Q: What is the target, and what binder do we start from?

A: The target is a DUF4304 domain-containing protein from Flavobacteriales, possibly just one domain of it: MSKFFKTNRKRKVKGILSTEQLKRIKKVFPEIKVLKSGWDNFEIIVQIQPTAISELYDVKVVYMENKWVKIFVVNKTLEIAKSRTKLPHVYDCQKQQLCLYSPSKKEWNAHNYIIDTIIPWISEWLYYYELWLPEGKWFGGGHNEYPNENKTNILINEEYKI

The starting design is a helical minibinder of 73 residues: NMASVFQAFNEALLSYTGKEKEELREALREILRSGGDESIYKNLLSKIDDPEARELLEKAYKALKKYAKAKAQ

Backbone model:
């Protein structure tokens, strides 16, 4: 009997499937909390500690295949530097929605592994946030370009002389 | 620069082999957040018993104070 192809061809994906993205994340973080998952989406909490003296952050990653990646720090209200009134480099200070910056203006898309890009970029944002706390000065790169639902900003790695 | 100070603080914590690692971590975080306030440093130091941890906190504090003086110029 000939087989029907319809169910195997409904999904339009220009790169890595949402299920493959999540599989690779779980390989590195086997104890993540999966809040939601479907064929083309997931919502997870990953714990990130940027450095040994850093706090351990709960970071919610909301992924919708071919639409967006949204990043939130959850379960903790981020401190604001004494000299400032709001968080740096966020889309939304109240939601603590991070704006990952990219000076190259390189778009993120589904040809990139979230585990190899977004996750390290979150860690770098948290690192610069902790450097920002004592003086209210951001030692990282610029700020977000206006968001596209299928894009996230790439964090600038400014090289500091040490 | 601040990144160098932060690195020195992390190296201090990572090199520590004693039993007060979480106490040292918290003290390092607090003194860094204060920008090197001397009264805060002395209070934090008084809460740490292990000589190794006390020495590491003192070393980190001195690095932070050196940074703060250089920045003020």
């Amino acid at each position: 009997m000939s087989k029907f192809f319809k169910t195997n061809r409904k999904r339009k994906v220009k790169g890595i499937l949402s299920t493959e993205q999540l599989k690779r994340i779980k390989k590195v973080f086997p104890e993540i909390k999966v809040l939601k998952s479907g064929w083309d989406n997931f919502e997870i909490i990953v714990q990130i500690q940027p450095t040994a003296i850093s706090e351990l952050y709960d970071v919610k990653v909301v992924y919708m295949e071919n639409k967006w990646v949204k990043i939130f720090v959850v379960n903790k209200t981020l401190e604001i530097a004494k000299s400032r009134t709001k968080l740096p480099h966020v889309y939304d200070c109240q939601k603590q929605q991070l704006c990952l910056y990219s000076p190259s203006k390189k778009e993120w898309n589904a040809h990139n592994y979230i585990i190899d890009t977004i996750i390290p970029w979150i860690s770098e944002w948290l690192y610069y946030y902790e450097l920002w706390l004592p003086e209210g000065k951001w030692f990282g790169g610029g700020h977000n370009e206006y968001p596209n639902e299928n894009k996230t900003n790439i964090l600038i790695n400014e090289e500091y002389k040490i | 620069n601040m990144a160098s100070v932060f690195q020195a603080f992390n190296e201090a914590l990572l090199s520590y082999t004693g039993k007060e690692k979480e106490e040292l971590r918290e003290a390092l975080r607090e003194i860094l957040r204060s920008g090197g306030d001397e009264s805060i440093y002395k209070n934090l130091l008084s809460k740490i018993d292990d000589p190794e941890a006390r020495e590491l906190l003192e070393k980190a504090y001195k690095a932070l104070k050196k940074y703060a003086k250089a920045k003020a110029q």

Q: Where is the site?

A: It spans the target's loop from Gln49 to Glu55, nearby Tyr57 and Glu79, and the helix and loop from Tyr127 to Phe139. All structures and outcomes here are computed, so they are plausible but untested.

Q: Does D49S undermine the starting design's binding?

A: No, it is predicted to build on it, and becomes the working design. Neither Asp nor Ser in this binder loop keeps a steady target contact. Elsewhere, binder Asn1 and Ser4 gain backbone hydrogen bonds to Leu155 and Asn157 in the target's tail, though the link to the mutation is unclear.

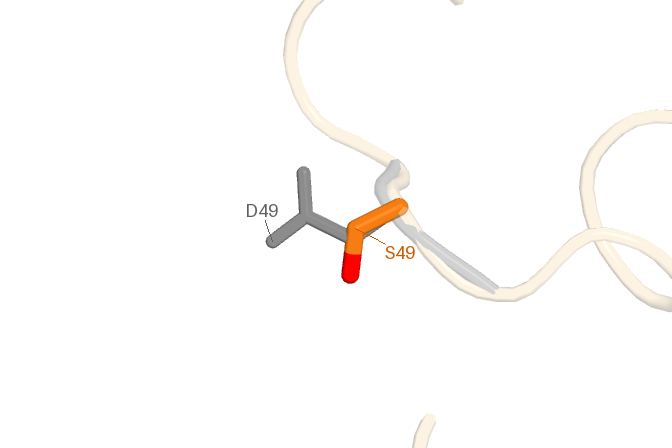
D49S, old side chain gray and new orange, with no target residue (otherwise blue) near enough to draw. Only one of the repeated predictions is pictured each time, with dashes for its possible hydrogen bonds; the text follows the consensus of the predictions, so the two can differ.

Q: What would you anticipate from V5T with R33P?

A: A steep predicted decline, with no reliable binding mode. Binder Val5 rests on target Tyr160, and Arg33 forms salt bridges with target Glu55 and Glu79. Proline removes that charge and may distort helix 2, but the mutations' effects cannot be separated.

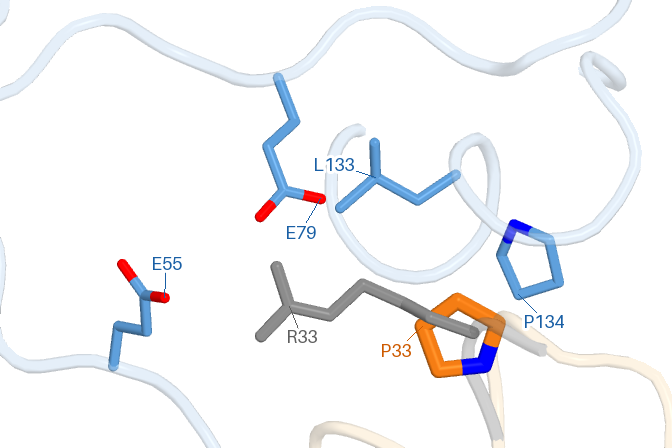
R33P overlaid on the earlier pose, beside target Glu55 and Glu79.

Q: What's the verdict on A8Q?

A: Unfavorable: weaker predicted binding. Ala8 in the binder's first helix sits against target Ile162, a contact glutamine loses. A longer, polar side chain may suit that hydrophobic neighbor poorly.

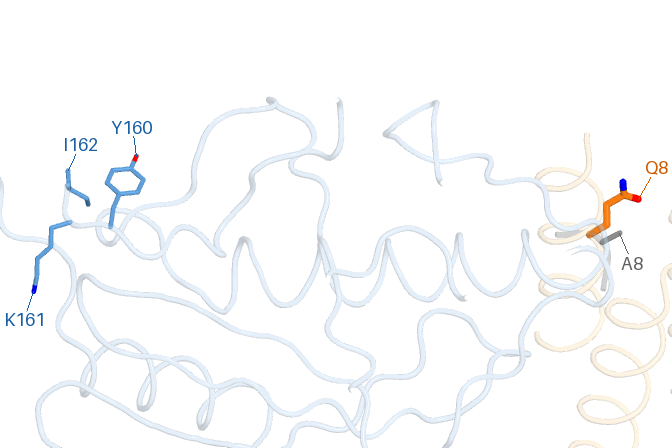
A8Q near target Tyr160, Lys161 and Ile162.

Q: Which ranks higher, Y67M or the working design?

A: Neither; they look equivalent in the model, so Tyr67 stays. This helix 4 tyrosine hydrogen-bonds to target Glu135 and lies against Tyr160. Methionine only grazes Glu135, suggesting that the hydrogen bond is dispensable.

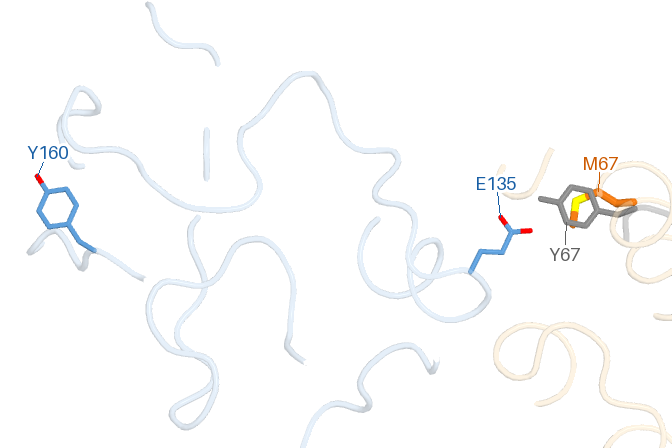
Y67M near target Glu135 and Tyr160.

Q: Would S4Q with Y67M bind better or worse?

A: Worse, by prediction. Binder Ser4 hydrogen-bonds to the backbone of target Asn157, while glutamine finds no lasting partner. Since Y67M alone is neutral, S4Q is the likelier cause.

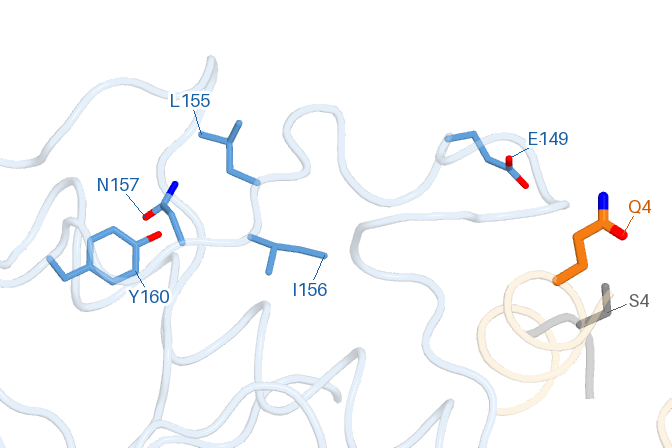
S4Q near target Leu155, Ile156 and Asn157.

Q: Does A12M with R25I undermine the working design?

A: Yes, severely in the model, and the binder shifts position. Methionine loses Ala12's contact with target Ile162. Arg25, on helix 2, lies against target Ile53 and hydrogen-bonds to the Ser54 backbone, whereas isoleucine just brushes that loop and has no side-chain donor. Either mutation could be responsible.

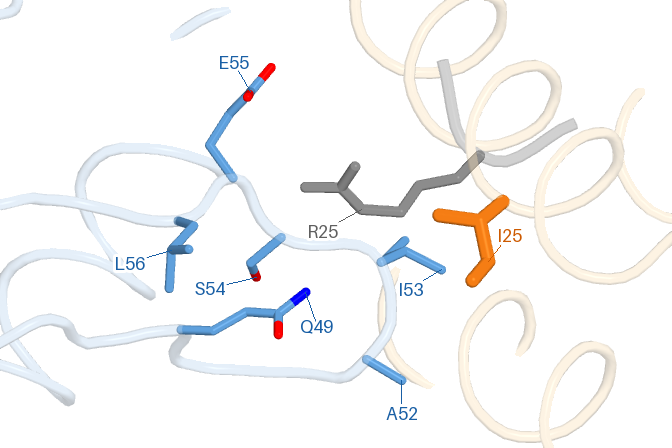
R25I beside target Ala52, Ile53 and Ser54.

Q: What would you expect from N1D?

A: A decline in predicted binding. The binder's Asn1 touches target Phe139 and hydrogen-bonds to the Leu155 backbone. Aspartate keeps neither contact, perhaps because it trades an amide donor for a negative charge.

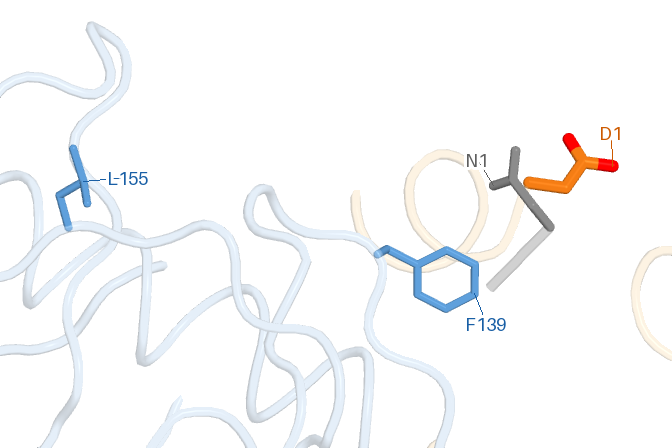
N1D near target Phe139 and Leu155.

Q: And the verdict on M2N with A8E?

A: Strongly unfavorable in the prediction, with a shifted pose. Binder Met2 covers target Pro134, Glu135 and Phe139; asparagine keeps only Phe139 and adds a backbone hydrogen bond to Leu131. Glu8 loses target Ile162. Both put polar groups by hydrophobic surfaces, so both may contribute.

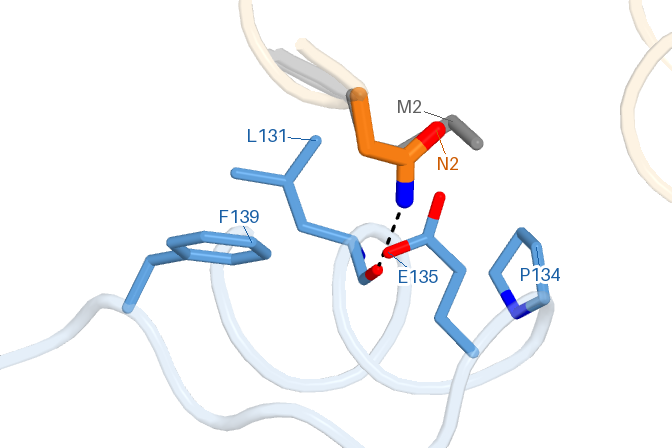
M2N among target Leu131, Pro134, Glu135 and Phe139.

Q: How does Y67N rank against the working design?

A: The working design is predicted to bind more strongly. Asparagine gives up tyrosine's contact with target Tyr160 and hardly reaches Glu135. The tolerated methionine does much the same, so contacts don't explain the difference; bulk may matter.

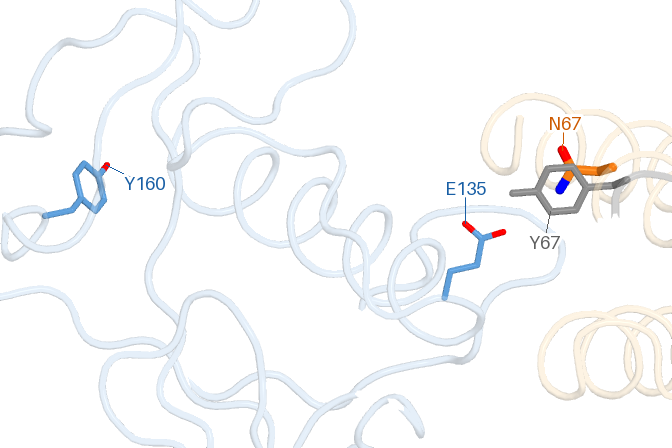
Y67N near target Glu135 and Tyr160.

Q: Would R33S bind better or worse?

A: Worse, according to the model. Serine touches target Leu133 but loses arginine's salt bridges to Glu55 and Glu79. This acidic patch appears to favor a long, positive side chain.

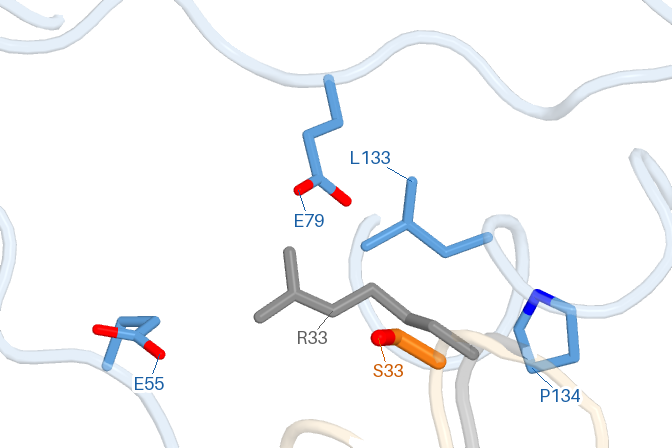
R33S near target Glu55, Glu79 and Leu133.

Q: Does M2L with Q7E undermine binding?

A: No, it improves predicted binding and becomes the working design. Leucine keeps Met2's partners and adds target Leu131, while Glu7 loses glutamine's contact with target Ile156. Better hydrophobic packing is plausible, though neither mutation is tried alone. The hydrogen bonds to target Leu155 and Asn157 disappear, so they seem unnecessary.

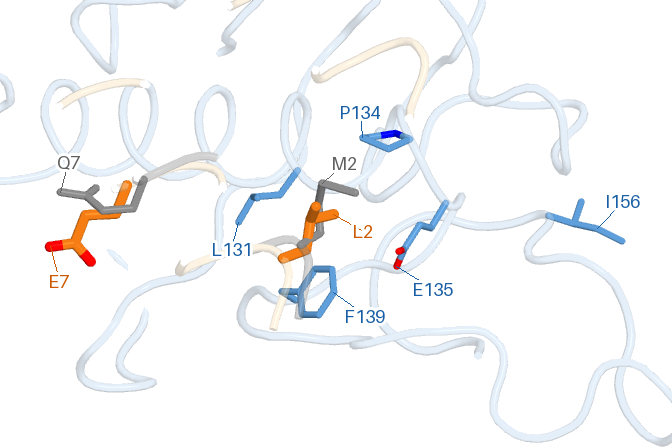
M2L and Q7E with target Leu131, Pro134, Phe139 and Ile156.

Q: What do you anticipate for R29W with K71E?

A: Essentially no predicted change, so neither is kept. On helix 2, tryptophan swaps Arg29's contacts with target Ile53 and Ser54 for Glu130 and Leu133, and hydrogen-bonds to Glu55. On helix 4, glutamate loses Lys71's salt bridge to target Glu135. Gains and losses may cancel.

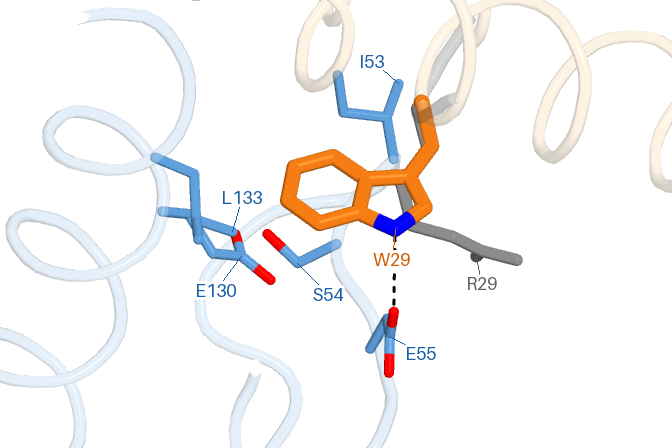
R29W near target Glu55, Glu130 and Leu133.

Q: What's the verdict on F9E with R25T?

A: Very unfavorable: the model cannot place the binder with confidence. Binder Phe9 and Arg25 both lean on target Ile53, and Arg25 now hydrogen-bonds to the Ala52 backbone. Replacing a ring with a charge while shortening the arginine probably weakens the grip on this loop.

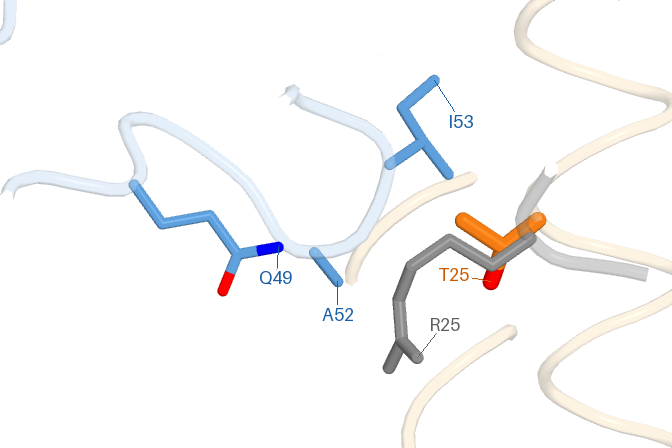
R25T near target Gln49, Ala52 and Ile53.

Q: Which ranks higher, F6Y with L32F or the working design?

A: The mutant appears stronger in the prediction and becomes the working design. Tyrosine retains Phe6's packing against target Thr51, Ile53, Tyr127, Glu130 and Leu131, adding a hydrogen bond to Thr51. Where Leu32 scarcely meets the target, the larger phenylalanine settles against Leu131 and Pro134. Either or both could supply the gain.

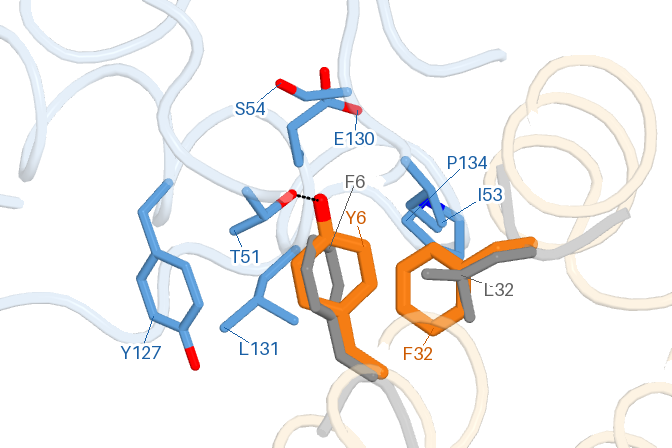
F6Y and L32F with target Thr51, Tyr127, Leu131 and Pro134.

Q: Would Y6E bind better or worse?

A: Neither; predicted binding is about the same, and Tyr6 stays. Glutamate keeps the hydrogen bond to target Thr51 and contact with Leu131, but sheds the other packing and sits near the like-charged Glu130. The contacts leave this tolerance unexplained.

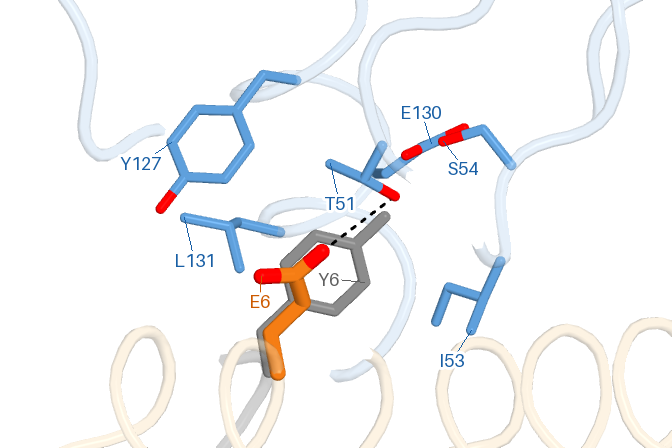
Y6E near target Thr51, Glu130 and Leu131.

Q: Does R25N undermine the working design?

A: Yes, predicted binding weakens and the pose moves. Asparagine loses both the hydrogen bond to the target's Ala52 backbone and the packing on Ile53. This lone mutation suggests that arginine's reach matters, consistent with the pairs containing R25I and R25T.

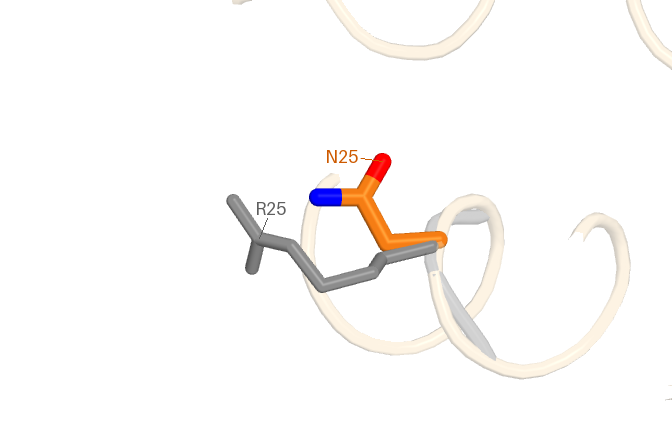
R25N with the old binder overlaid on the new pose, and no target residue near enough to draw.

Q: What would you expect from F9Y with R29K?

A: No real change in predicted binding, so neither carries forward. Tyrosine rests on target Ile53 as phenylalanine does. Lysine exchanges Arg29's hydrogen bond to the Ile53 backbone for a salt bridge with target Glu55, perhaps an even trade.

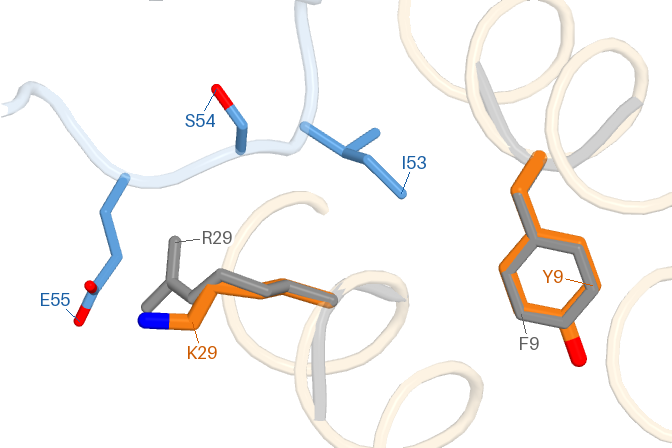
F9Y and R29K beside target Ile53, Ser54 and Glu55.

Q: And the verdict on N10I with Y67H?

A: Indifferent in the model, leaving the working design unchanged. Isoleucine replaces Asn10's hydrogen bonds to target Thr51 and the Ala52 and Ile53 backbone with packing on Thr51 and Ile53, which may compensate. Histidine preserves Tyr67's hydrogen bond to target Glu135.

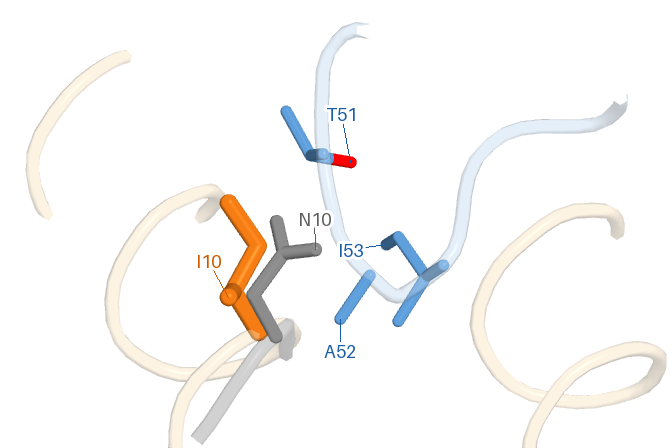
N10I beside target Thr51, Ala52 and Ile53.

Q: How does L28T with R29Q rank against the working design?

A: They look equivalent in the prediction, and neither mutation is kept. Threonine touches target Ile53 as Leu28 does. Glutamine loses Arg29's hold on Ile53 but hydrogen-bonds to target Glu55 and Glu130, so position 29 seems not to need a charge.

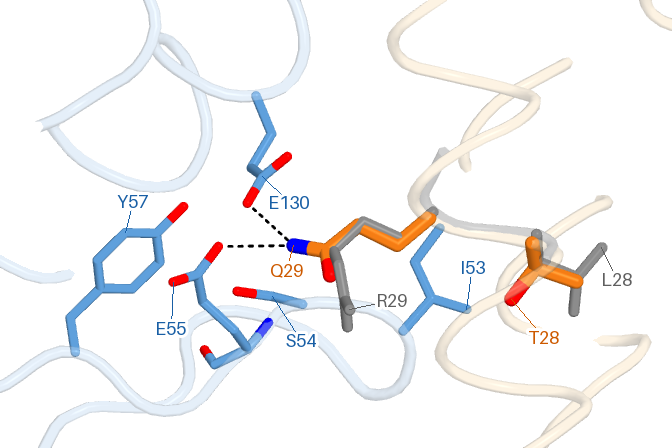
L28T and R29Q near target Ile53, Glu55 and Glu130.

Q: Which design is best overall?

A: The one carrying M2L, F6Y, Q7E, L32F and D49S, predicted to bind far better than the start, with a confidently modelled interface: NLASVYEAFNEALLSYTGKEKEELREALREIFRSGGDESIYKNLLSKISDPEARELLEKAYKALKKYAKAKAQ

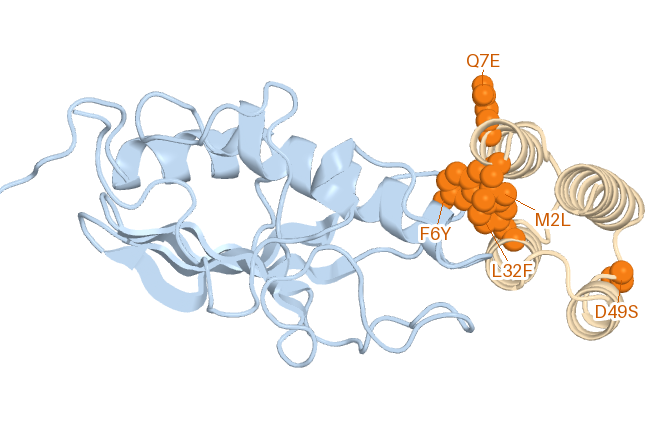
The final complex, target pale blue and binder pale orange, with mutated side chains as orange spheres.

Q: So what does this target want from a binder?

A: The predictions favor enclosing target Ile53, with an aromatic ring at binder position 9 and a long arginine at 25 that also hydrogen-bonds to the loop's backbone. They favor hydrophobic side chains at 2 and 32, against the target's Leu131, Pro134 and Phe139, and arginine at 33 for Glu55 and Glu79. Tyrosine at 6 combines packing with a hydrogen bond to target Thr51, although glutamate does about as well. Binder positions 10, 28, 29 and 71 look more flexible, judging from paired mutations.

The predictions argue against shortening binder Arg25 or Arg33, against proline in helix 2, and against asparagine at 67. While the binder touches the target's tail, they also disfavor aspartate at 1 and larger polar residues at 4 and 8.